User: The target is immunity protein 10 of a Pseudomonas polymorphic toxin system: MDSVKILIIKNGKRQSAELLCDSENLSITFVMADGYRNSYFGDDFYKCLGHVREDHRDVTFLCKGAKINVHPSTMSSQMSLGVKAYELTLGKQAFRSDLVSIFDYEENNLTNEPEVQEEFFMRWVESDISDE

The starting antibody Fv, numbered sequentially along each chain, is: VH: QVQLQQSGPRLVRPSQTLSLTCAISGDSINAEGRLWSWIRQSPSRGLEWLGRTYYDEKWRNEYAVSVKSRITVNPDTSRNQFTLQLNSVTPEDTALYYCARASSTFNVFAFDYWGQGTLVTVSS VL: QSALTQPASVSGSPGQSITISCTGTSSDVRLIERLTWYQQHPDKAPKVLLYYVSVRPSGVSSRFSGSKSGNTASLTISGLQAEDQADYHCSSYDRSDGNVFGGGTKLTVL

Structure prediction before any mutation:
Amino acid sequence: MDSVKILIIKNGKRQSAELLCDSENLSITFVMADGYRNSYFGDDFYKCLGHVREDHRDVTFLCKGAKINVHPSTMSSQMSLGVKAYELTLGKQAFRSDLVSIFDYEENNLTNEPEVQEEFFMRWVESDISDE
Amino acid sequence: QVQLQQSGPRLVRPSQTLSLTCAISGDSINAEGRLWSWIRQSPSRGLEWLGRTYYDEKWRNEYAVSVKSRITVNPDTSRNQFTLQLNSVTPEDTALYYCARASSTFNVFAFDYWGQGTLVTVSS
Amino acid sequence: QSALTQPASVSGSPGQSITISCTGTSSDVRLIERLTWYQQHPDKAPKVLLYYVSVRPSGVSSRFSGSKSGNTASLTISGLQAEDQADYHCSSYDRSDGNVFGGGTKLTVL
Repeated sequence: MDSVKILIIKNGKRQSAELLCDSENLSITFVMADGYRNSYFGDDFYKCLGHVREDHRDVTFLCKGAKINVHPSTMSSQMSLGVKAYELTLGKQAFRSDLVSIFDYEENNLTNEPEVQEEFFMRWVESDISDE
Repeated sequence: QVQLQQSGPRLVRPSQTLSLTCAISGDSINAEGRLWSWIRQSPSRGLEWLGRTYYDEKWRNEYAVSVKSRITVNPDTSRNQFTLQLNSVTPEDTALYYCARASSTFNVFAFDYWGQGTLVTVSS
Repeated sequence: QSALTQPASVSGSPGQSITISCTGTSSDVRLIERLTWYQQHPDKAPKVLLYYVSVRPSGVSSRFSGSKSGNTASLTISGLQAEDQADYHCSSYDRSDGNVFGGGTKLTVL
């Protein structure tokens, strides 16, 4: 069980929150300063974080895992359990230099809806195919 | 244009080692995000993925459970090729063998380029 | 037992639409979410038709389309043509088993 701290905005206040990552059960326990605590399961940590955000739409999660254009590859989902993901640009290949931690700080282009991230990812997949 | 050219013997005796080579042109074996696999096809078992090699900070391998104790897939960066070695073969290993590339450019394990196929018969 | 199940054969007449199914054998839908379809003509290597269920690579006819529902992916061929007569394979990736293939479906164009 690894602990990671991220920044969030709740009720207009920037604060620290804790993510307890359980690699054996593939879960994230989301912990806030007010004592809130709940566990979210998924196929990897990227998806677990997606479930946290779906359940807390009133919170802004200031991390790369919440960014619209950040998505793991199948390989990075398996090798890093989704902690490493690619910051994608339409029409361009993704390289190791585009690899980020889903827990890295981010304040731009965030969403609490994993479906928005998945839609962007499919647009990227389609744009890369058309690169001839 | 990416091409995969296979070579190796077409007849192997039981208990021997099956060795095949896949030469790559139009791409680099250590290019980022490339997965280099061996797949075989037989009437009784259909398509069967055997294993792969790929470069991710170091060379890595992944093998199918059914053959894991007998298989080795080796890259050769200097010749831009990779090999299959399958030990202790039996007639059950008779199949059409393919090498194939999967590209992580599309973030999937889809085999977009295949070798021409090598029919290997295991018989005494 | 294969992790992906396909019908052994399907048939259709020119101009019709036909559908080939691929069903996961477990309740885990992850195999279907990233499913790839291959077309294989006799004496040829398989060719990618669709990946990620529904994405067509460049050069693949729009007559080929894909969808999923629950633990089943479907390949639909509209405006069936004689050259569509081939074997069709579904394939996916599993963390435990690696790449897996369905048993294949022979399409006959009558």

Expert: All structures and binding outcomes here are computed predictions, not measurements.

User: Evaluate the effect of VL V55K on affinity for the target.

Expert: Predicted affinity decreases, so the starting design remains the baseline. VL Val55, in CDR-L2, rests against Val125 and Glu126 on a target helix. With lysine, the complex has no reliable pose. Despite the nearby acid, this spot may suit a compact nonpolar side chain better than a long charged one.

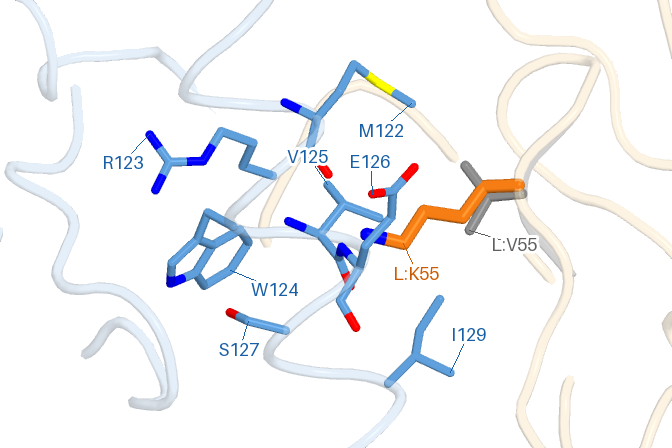
VL V55K is overlaid on the earlier pose near target Val125 and Glu126, with the old side chain gray, the new one orange and target residues blue. In every panel, a dashed line is a polar contact in that particular model; some don't hold up in repeat predictions, and the text doesn't count them.

User: I need a binder at least as good as the baseline. Does VH R34H clear that bar?

Expert: Yes, it is predicted to match the baseline, though the swap is not kept. VH Arg34, in CDR-H1, only grazes target Gln93, and histidine makes no lasting contact, so there seems little to lose here.

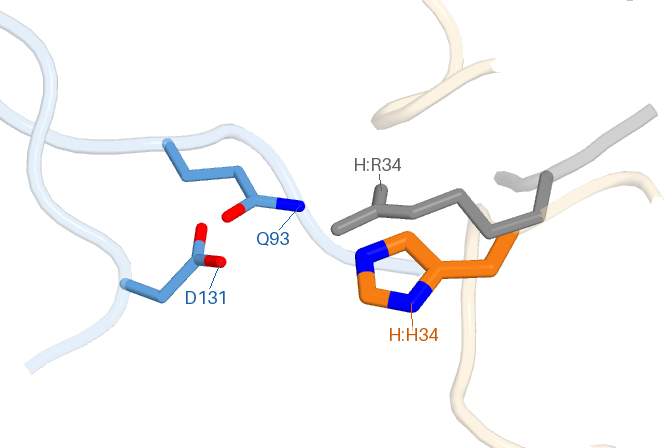
VH R34H is shown with target Gln93 and Asp131.

User: Does combining VH E32D, VL R34Y and VL Y51H leave binding intact?

Expert: Yes, predicted binding is essentially untouched, and the baseline stays. Before the swaps, VH Glu32 lies against target Phe95 and Arg96 and hydrogen-bonds to the latter's backbone. VL Arg34 brushes target Thr74, and the framework residue VL Tyr51 meets target Val125. The mutant's pose is uncertain, so contacts cannot explain the tie.

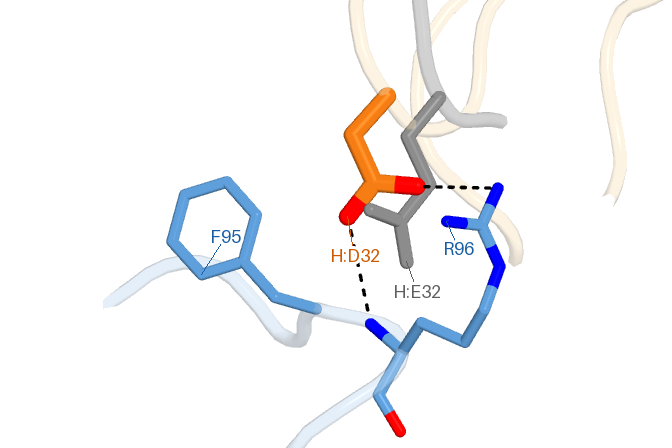
VH E32D is shown with target Phe95 and Arg96.

User: How does VL R56L affect affinity?

Expert: It has no discernible predicted effect and is not carried forward. Neither side chain at this CDR-L2 position holds a contact with the target. Elsewhere, VL Arg30 gains a hydrogen bond to the backbone of target Asp43, without evident benefit.

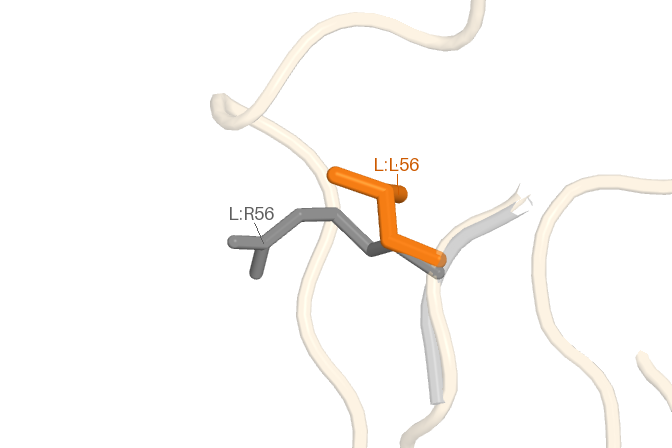
VL R56L is shown with no target residue near enough to draw.

User: Is a mutant with VH Y54R, VL V55F and VL D94R at least as good as the baseline?

Expert: No, it is predicted to fall short and is dropped. In the baseline, VH Tyr54 sits against target Met75, VL Val55 meets target Val125 and Glu126, and VL Asp94 has no stable partner on the target. The mutant cannot be placed reliably. Charge beside the methionine or bulk against the helix could be responsible, but neither is isolated.

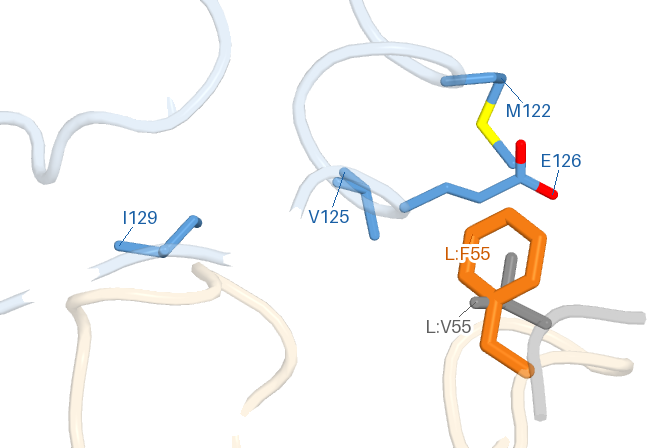
VL V55F is shown with target Met122, Val125, Glu126 and Ile129.

User: Do VL Y93Q and VL R95W leave binding intact?

Expert: No, they impair predicted binding, and the baseline stands. In CDR-L3, VL Tyr93 both leans on and hydrogen-bonds to target Gln78, while VL Arg95 skims the surface around target Asp43, Gln78 and Leu81. No dependable pose emerges for the mutant. Losing the tyrosine ring or accommodating a bulky tryptophan may be the cost.

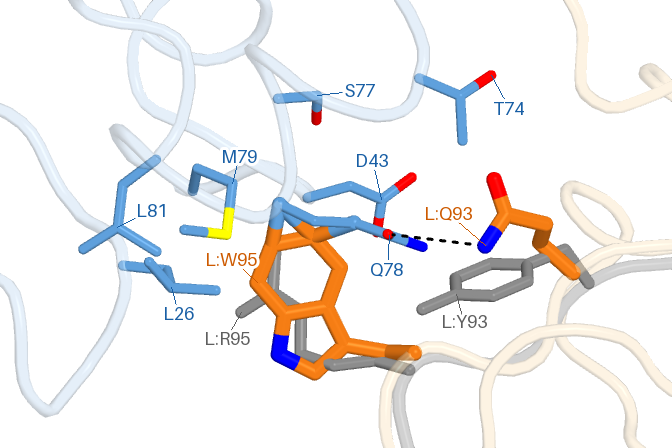
VL R95W and VL Y93Q are shown with target Asp43, Ser77, Gln78 and Leu81.

User: Evaluate VH F106L together with VL S54R.

Expert: Predicted affinity increases, and this mutant becomes the baseline. VL Ser54 has no consistent target contact, whereas the longer, positive arginine forms a salt bridge with target Glu126. In CDR-H3, VH Phe106 touches target Ile129, a contact that leucine gives up. VL Tyr52 also picks up target Val125. The salt bridge is a plausible source of the gain, though the swaps arrive together.

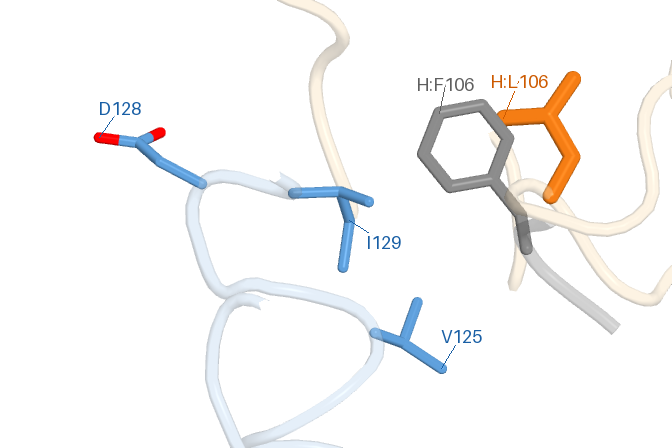
VH F106L is shown with target Val125, Asp128 and Ile129.

User: On this new baseline, does VL V55K clear the bar?

Expert: No, it again falls short in the prediction, so valine stays. VL Val55 still contacts target Val125 and Glu126, and lysine again leaves the pose unresolved. The same result in both backgrounds suggests that being near an acid is not enough to make a positive charge useful.

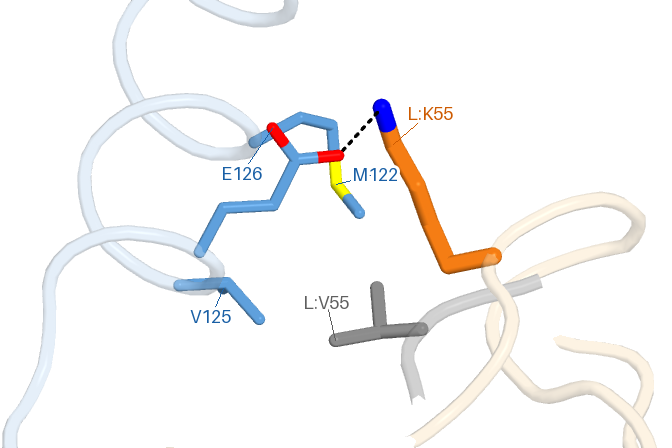
VL V55K is shown with target Met122, Val125 and Glu126.

User: Does binding hold up with VH E32R and VL R34K?

Expert: No, predicted binding weakens, and neither swap is kept. VH Glu32 fits against target Phe95 and Arg96, with its hydrogen bond to the Arg96 backbone, and in this baseline VL Arg34 hydrogen-bonds to target Thr74. The mutant's placement is doubtful. The new arginine might repel target Arg96, or lysine might miss the threonine.

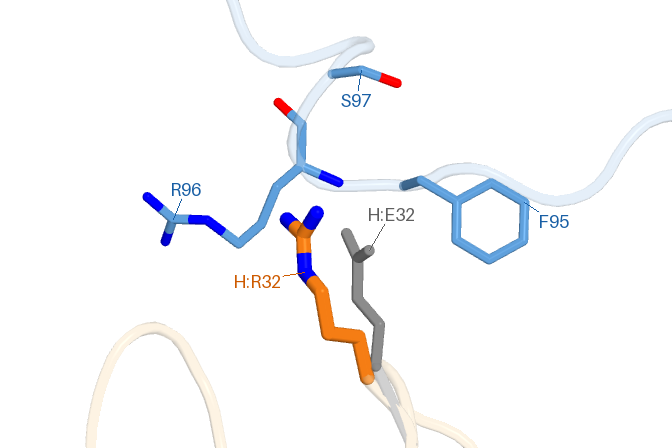
VH E32R is overlaid on the earlier pose beside target Phe95, Arg96 and Ser97.

User: What do VL Y52L and VL R95K do to affinity?

Expert: Computed affinity decreases, leaving the baseline unchanged. VL Tyr52 covers a nonpolar helical patch made of target Phe121, Met122 and Val125, whereas VL Arg95 makes only glancing contacts. Leucine may cover that patch less well than a broad ring, but with paired swaps and no trustworthy pose, that remains an inference.

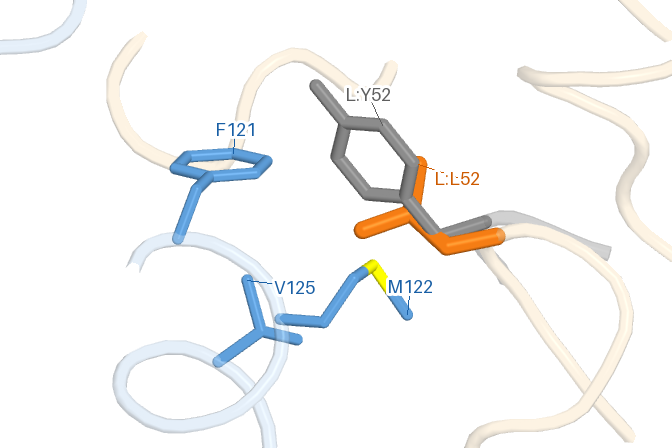
VL Y52L is shown with target Phe121, Met122 and Val125.

User: Does a mutant with VH T105N and VL R30N measure up to the baseline?

Expert: Yes, it is predicted to match the baseline, without replacing it. VH Asn105, like the threonine, only brushes target Gln93 and Trp124, adding a light touch on Ala94. At VL position 30, a salt bridge with target Asp43 gives way to hydrogen bonds with target Asp43 and Lys47. VL Tyr51 also reaches target Ile129. These exchanges may roughly cancel.

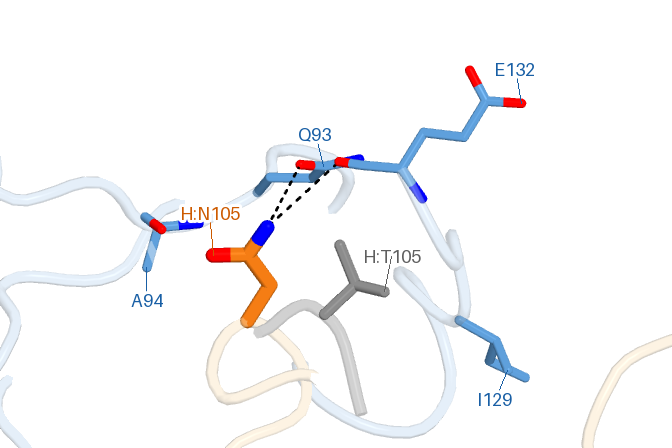
VH T105N is shown with target Gln93, Ala94, Ile129 and Glu132.

User: Do VH Y54F, VH S103K and VH T105P leave binding intact?

Expert: Yes, and they improve predicted binding, so all three enter the baseline. VH Phe54 keeps the tyrosine's contact with target Met75, suggesting that the hydroxyl is dispensable. VH Lys103 forms a salt bridge with target Asp131, where serine has no regular contact. VH Pro105 settles against target Tyr86 and Ala94, replacing threonine's faint contacts. Both charge pairing and a stiffer CDR-H3 could contribute.

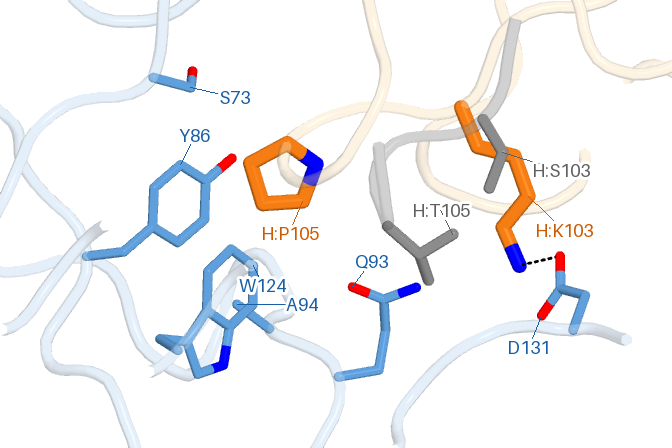
VH T105P and VH S103K are shown near target Tyr86, Ala94 and Asp131, with the old binder overlaid on the new pose.

User: Evaluate the effect of VH P105N.

Expert: Predicted affinity decreases, so proline stays. Asparagine trades the ring's packing against target Tyr86 and Ala94 for a hydrogen bond to the Ala94 backbone, and VL Glu33 gains a salt bridge with target Lys47. These polar gains apparently cannot replace proline's fit or its restraint on the loop.

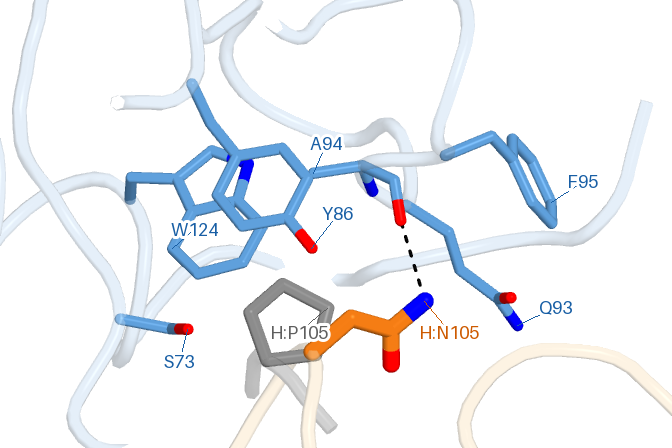
VH P105N is shown with target Ser73, Tyr86, Ala94 and Trp124.

User: Does VH L106F, which restores the starting residue, clear the bar?

Expert: Yes, it is predicted to surpass the baseline and takes its place. VH Leu106 now lies against target Trp124, Val125 and Ile129. Phenylalanine instead nestles among target Pro72, Ser73, Tyr86, Leu88, Phe121 and Trp124, an aromatic-rich pocket well suited to a ring. VL Arg95 also gains hydrogen bonds with target Ser77 and Gln78.

In the starting design, the same phenylalanine reaches only target Ile129. The intervening CDR-H3 swaps may be what steers it into the pocket.

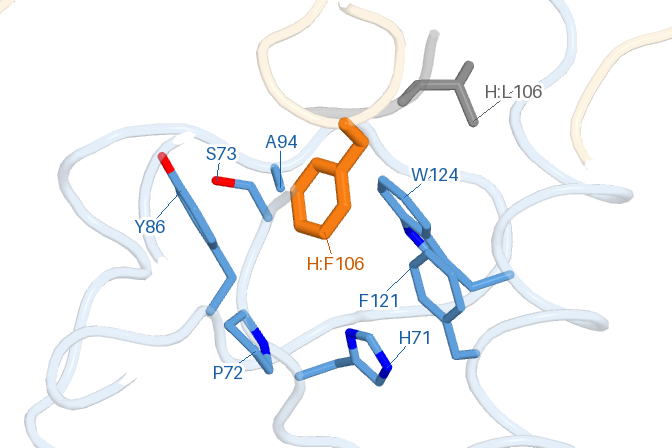
VH L106F is shown with target Pro72, Ser73, Tyr86, Phe121 and Trp124.

User: Is binding preserved with VH P105S and VL Y51L?

Expert: No, modelled binding is impaired, and both are discarded. In this baseline, VH Pro105 sits against target Ser73 and Met75, with backbone-to-backbone hydrogen bonds to target Thr74 and Met75. Serine merely grazes target Ser73 and Trp124. VL Leu51 loses the tyrosine's contact with target Val125, and VL Arg95 loses its new hydrogen bonds, although VH Phe109 gains contact with target Thr74. A looser CDR-H3 would fit the asparagine result, but the VL swap may also matter.

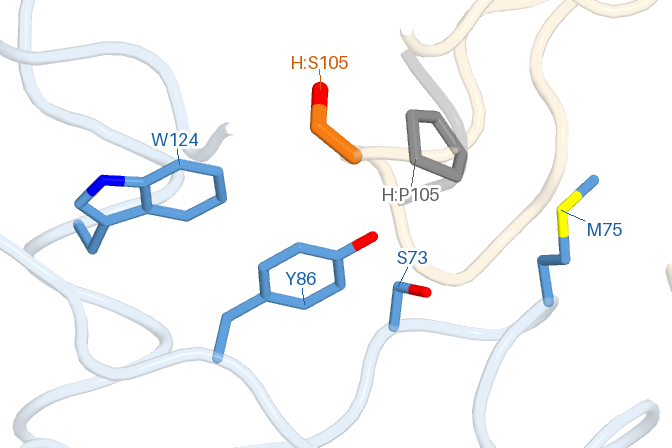
VH P105S is shown with target Ser73, Met75, Tyr86 and Trp124.

User: How does VH V108P affect affinity?

Expert: Predicted affinity increases greatly, making this the baseline. Valine and proline both lie against target Thr74 and Met75. VL Tyr52 gains a hydrogen bond to target Thr74, while VH Phe106, VL Tyr93 and VL Arg95 lose contacts with target Pro72, Thr74 and Ser77, respectively. These changes do not explain so large a gain. Proline may hold CDR-H3 closer to its bound shape.

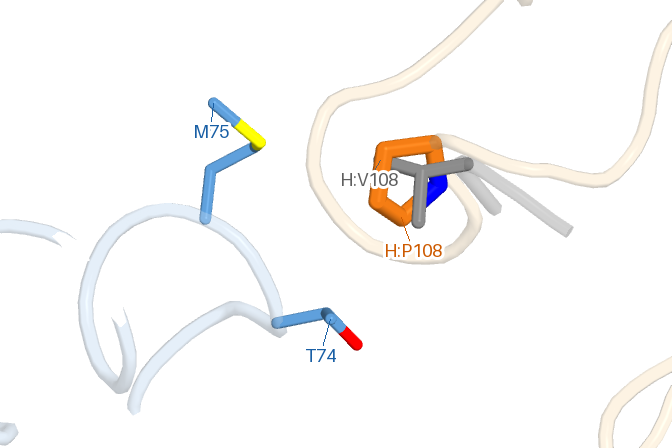
VH V108P is shown with target Thr74 and Met75.

User: Is a mutant with VH F106T and VH P108L at least as good as the baseline?

Expert: No, it is predicted to fall far short and is not kept. VH Thr106 touches target Trp124 and Ile129 but leaves most of the phenylalanine's pocket. VH Leu108 still meets target Thr74 and Met75. VH Pro105 shifts back toward target Tyr86 and Ala94, losing its backbone bond with target Thr74, and VH Phe54 loses target Met79. Both the missing aromatic ring and a freer backbone could contribute.

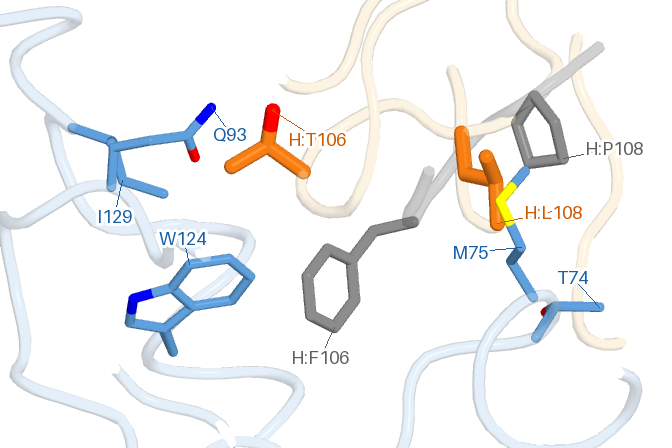
VH F106T and VH P108L are shown near target Thr74, Met75, Trp124 and Ile129, with the old binder overlaid on the new pose.

User: Which design comes out best overall?

Expert: The best carries VH Y54F, S103K, T105P and V108P, plus VL S54R. Its predicted binding is far better than the starting design's, and its interface is modelled with confidence.

Its sequence is: VH: QVQLQQSGPRLVRPSQTLSLTCAISGDSINAEGRLWSWIRQSPSRGLEWLGRTFYDEKWRNEYAVSVKSRITVNPDTSRNQFTLQLNSVTPEDTALYYCARAKSPFNPFAFDYWGQGTLVTVSS VL: QSALTQPASVSGSPGQSITISCTGTSSDVRLIERLTWYQQHPDKAPKVLLYYVRVRPSGVSSRFSGSKSGNTASLTISGLQAEDQADYHCSSYDRSDGNVFGGGTKLTVL

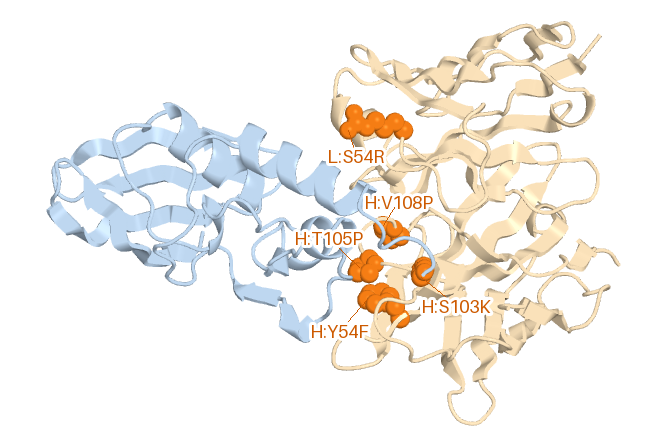
The final complex is shown with the target pale blue, the binder pale orange and side chains that differ from the start as orange spheres.

User: What does this target want from a binder?

Expert: The predictions favor a CDR-H3 that lies along target Ser73, Thr74 and Met75, with prolines at VH 105 and 108, probably for their shape and stiffness. Between them, VH Phe106 occupies the pocket lined by target Tyr86, Leu88, Phe121 and Trp124. Each of these choices is supported by a single swap, though phenylalanine reaches the pocket only in the altered loop.

Around that core, the favored design places VH Phe54 against target Met75 and Met79, VL Tyr52 at target Phe121 and Thr74, VL Tyr93 at target Gln78, and VH Glu32 beside target Phe95 and Arg96. Long positive side chains, VL Arg54 and VH Lys103, reach target Glu126 and Asp131. Support for these is less direct, since it comes from combined swaps.

The predictions argue against lysine in place of the compact VL Val55, against asparagine and possibly serine in place of VH Pro105, and most strongly against giving up VH Phe106 and Pro108 together. In this CDR-H3, they favor keeping the close fit of the rings over trading it for extra polar contacts.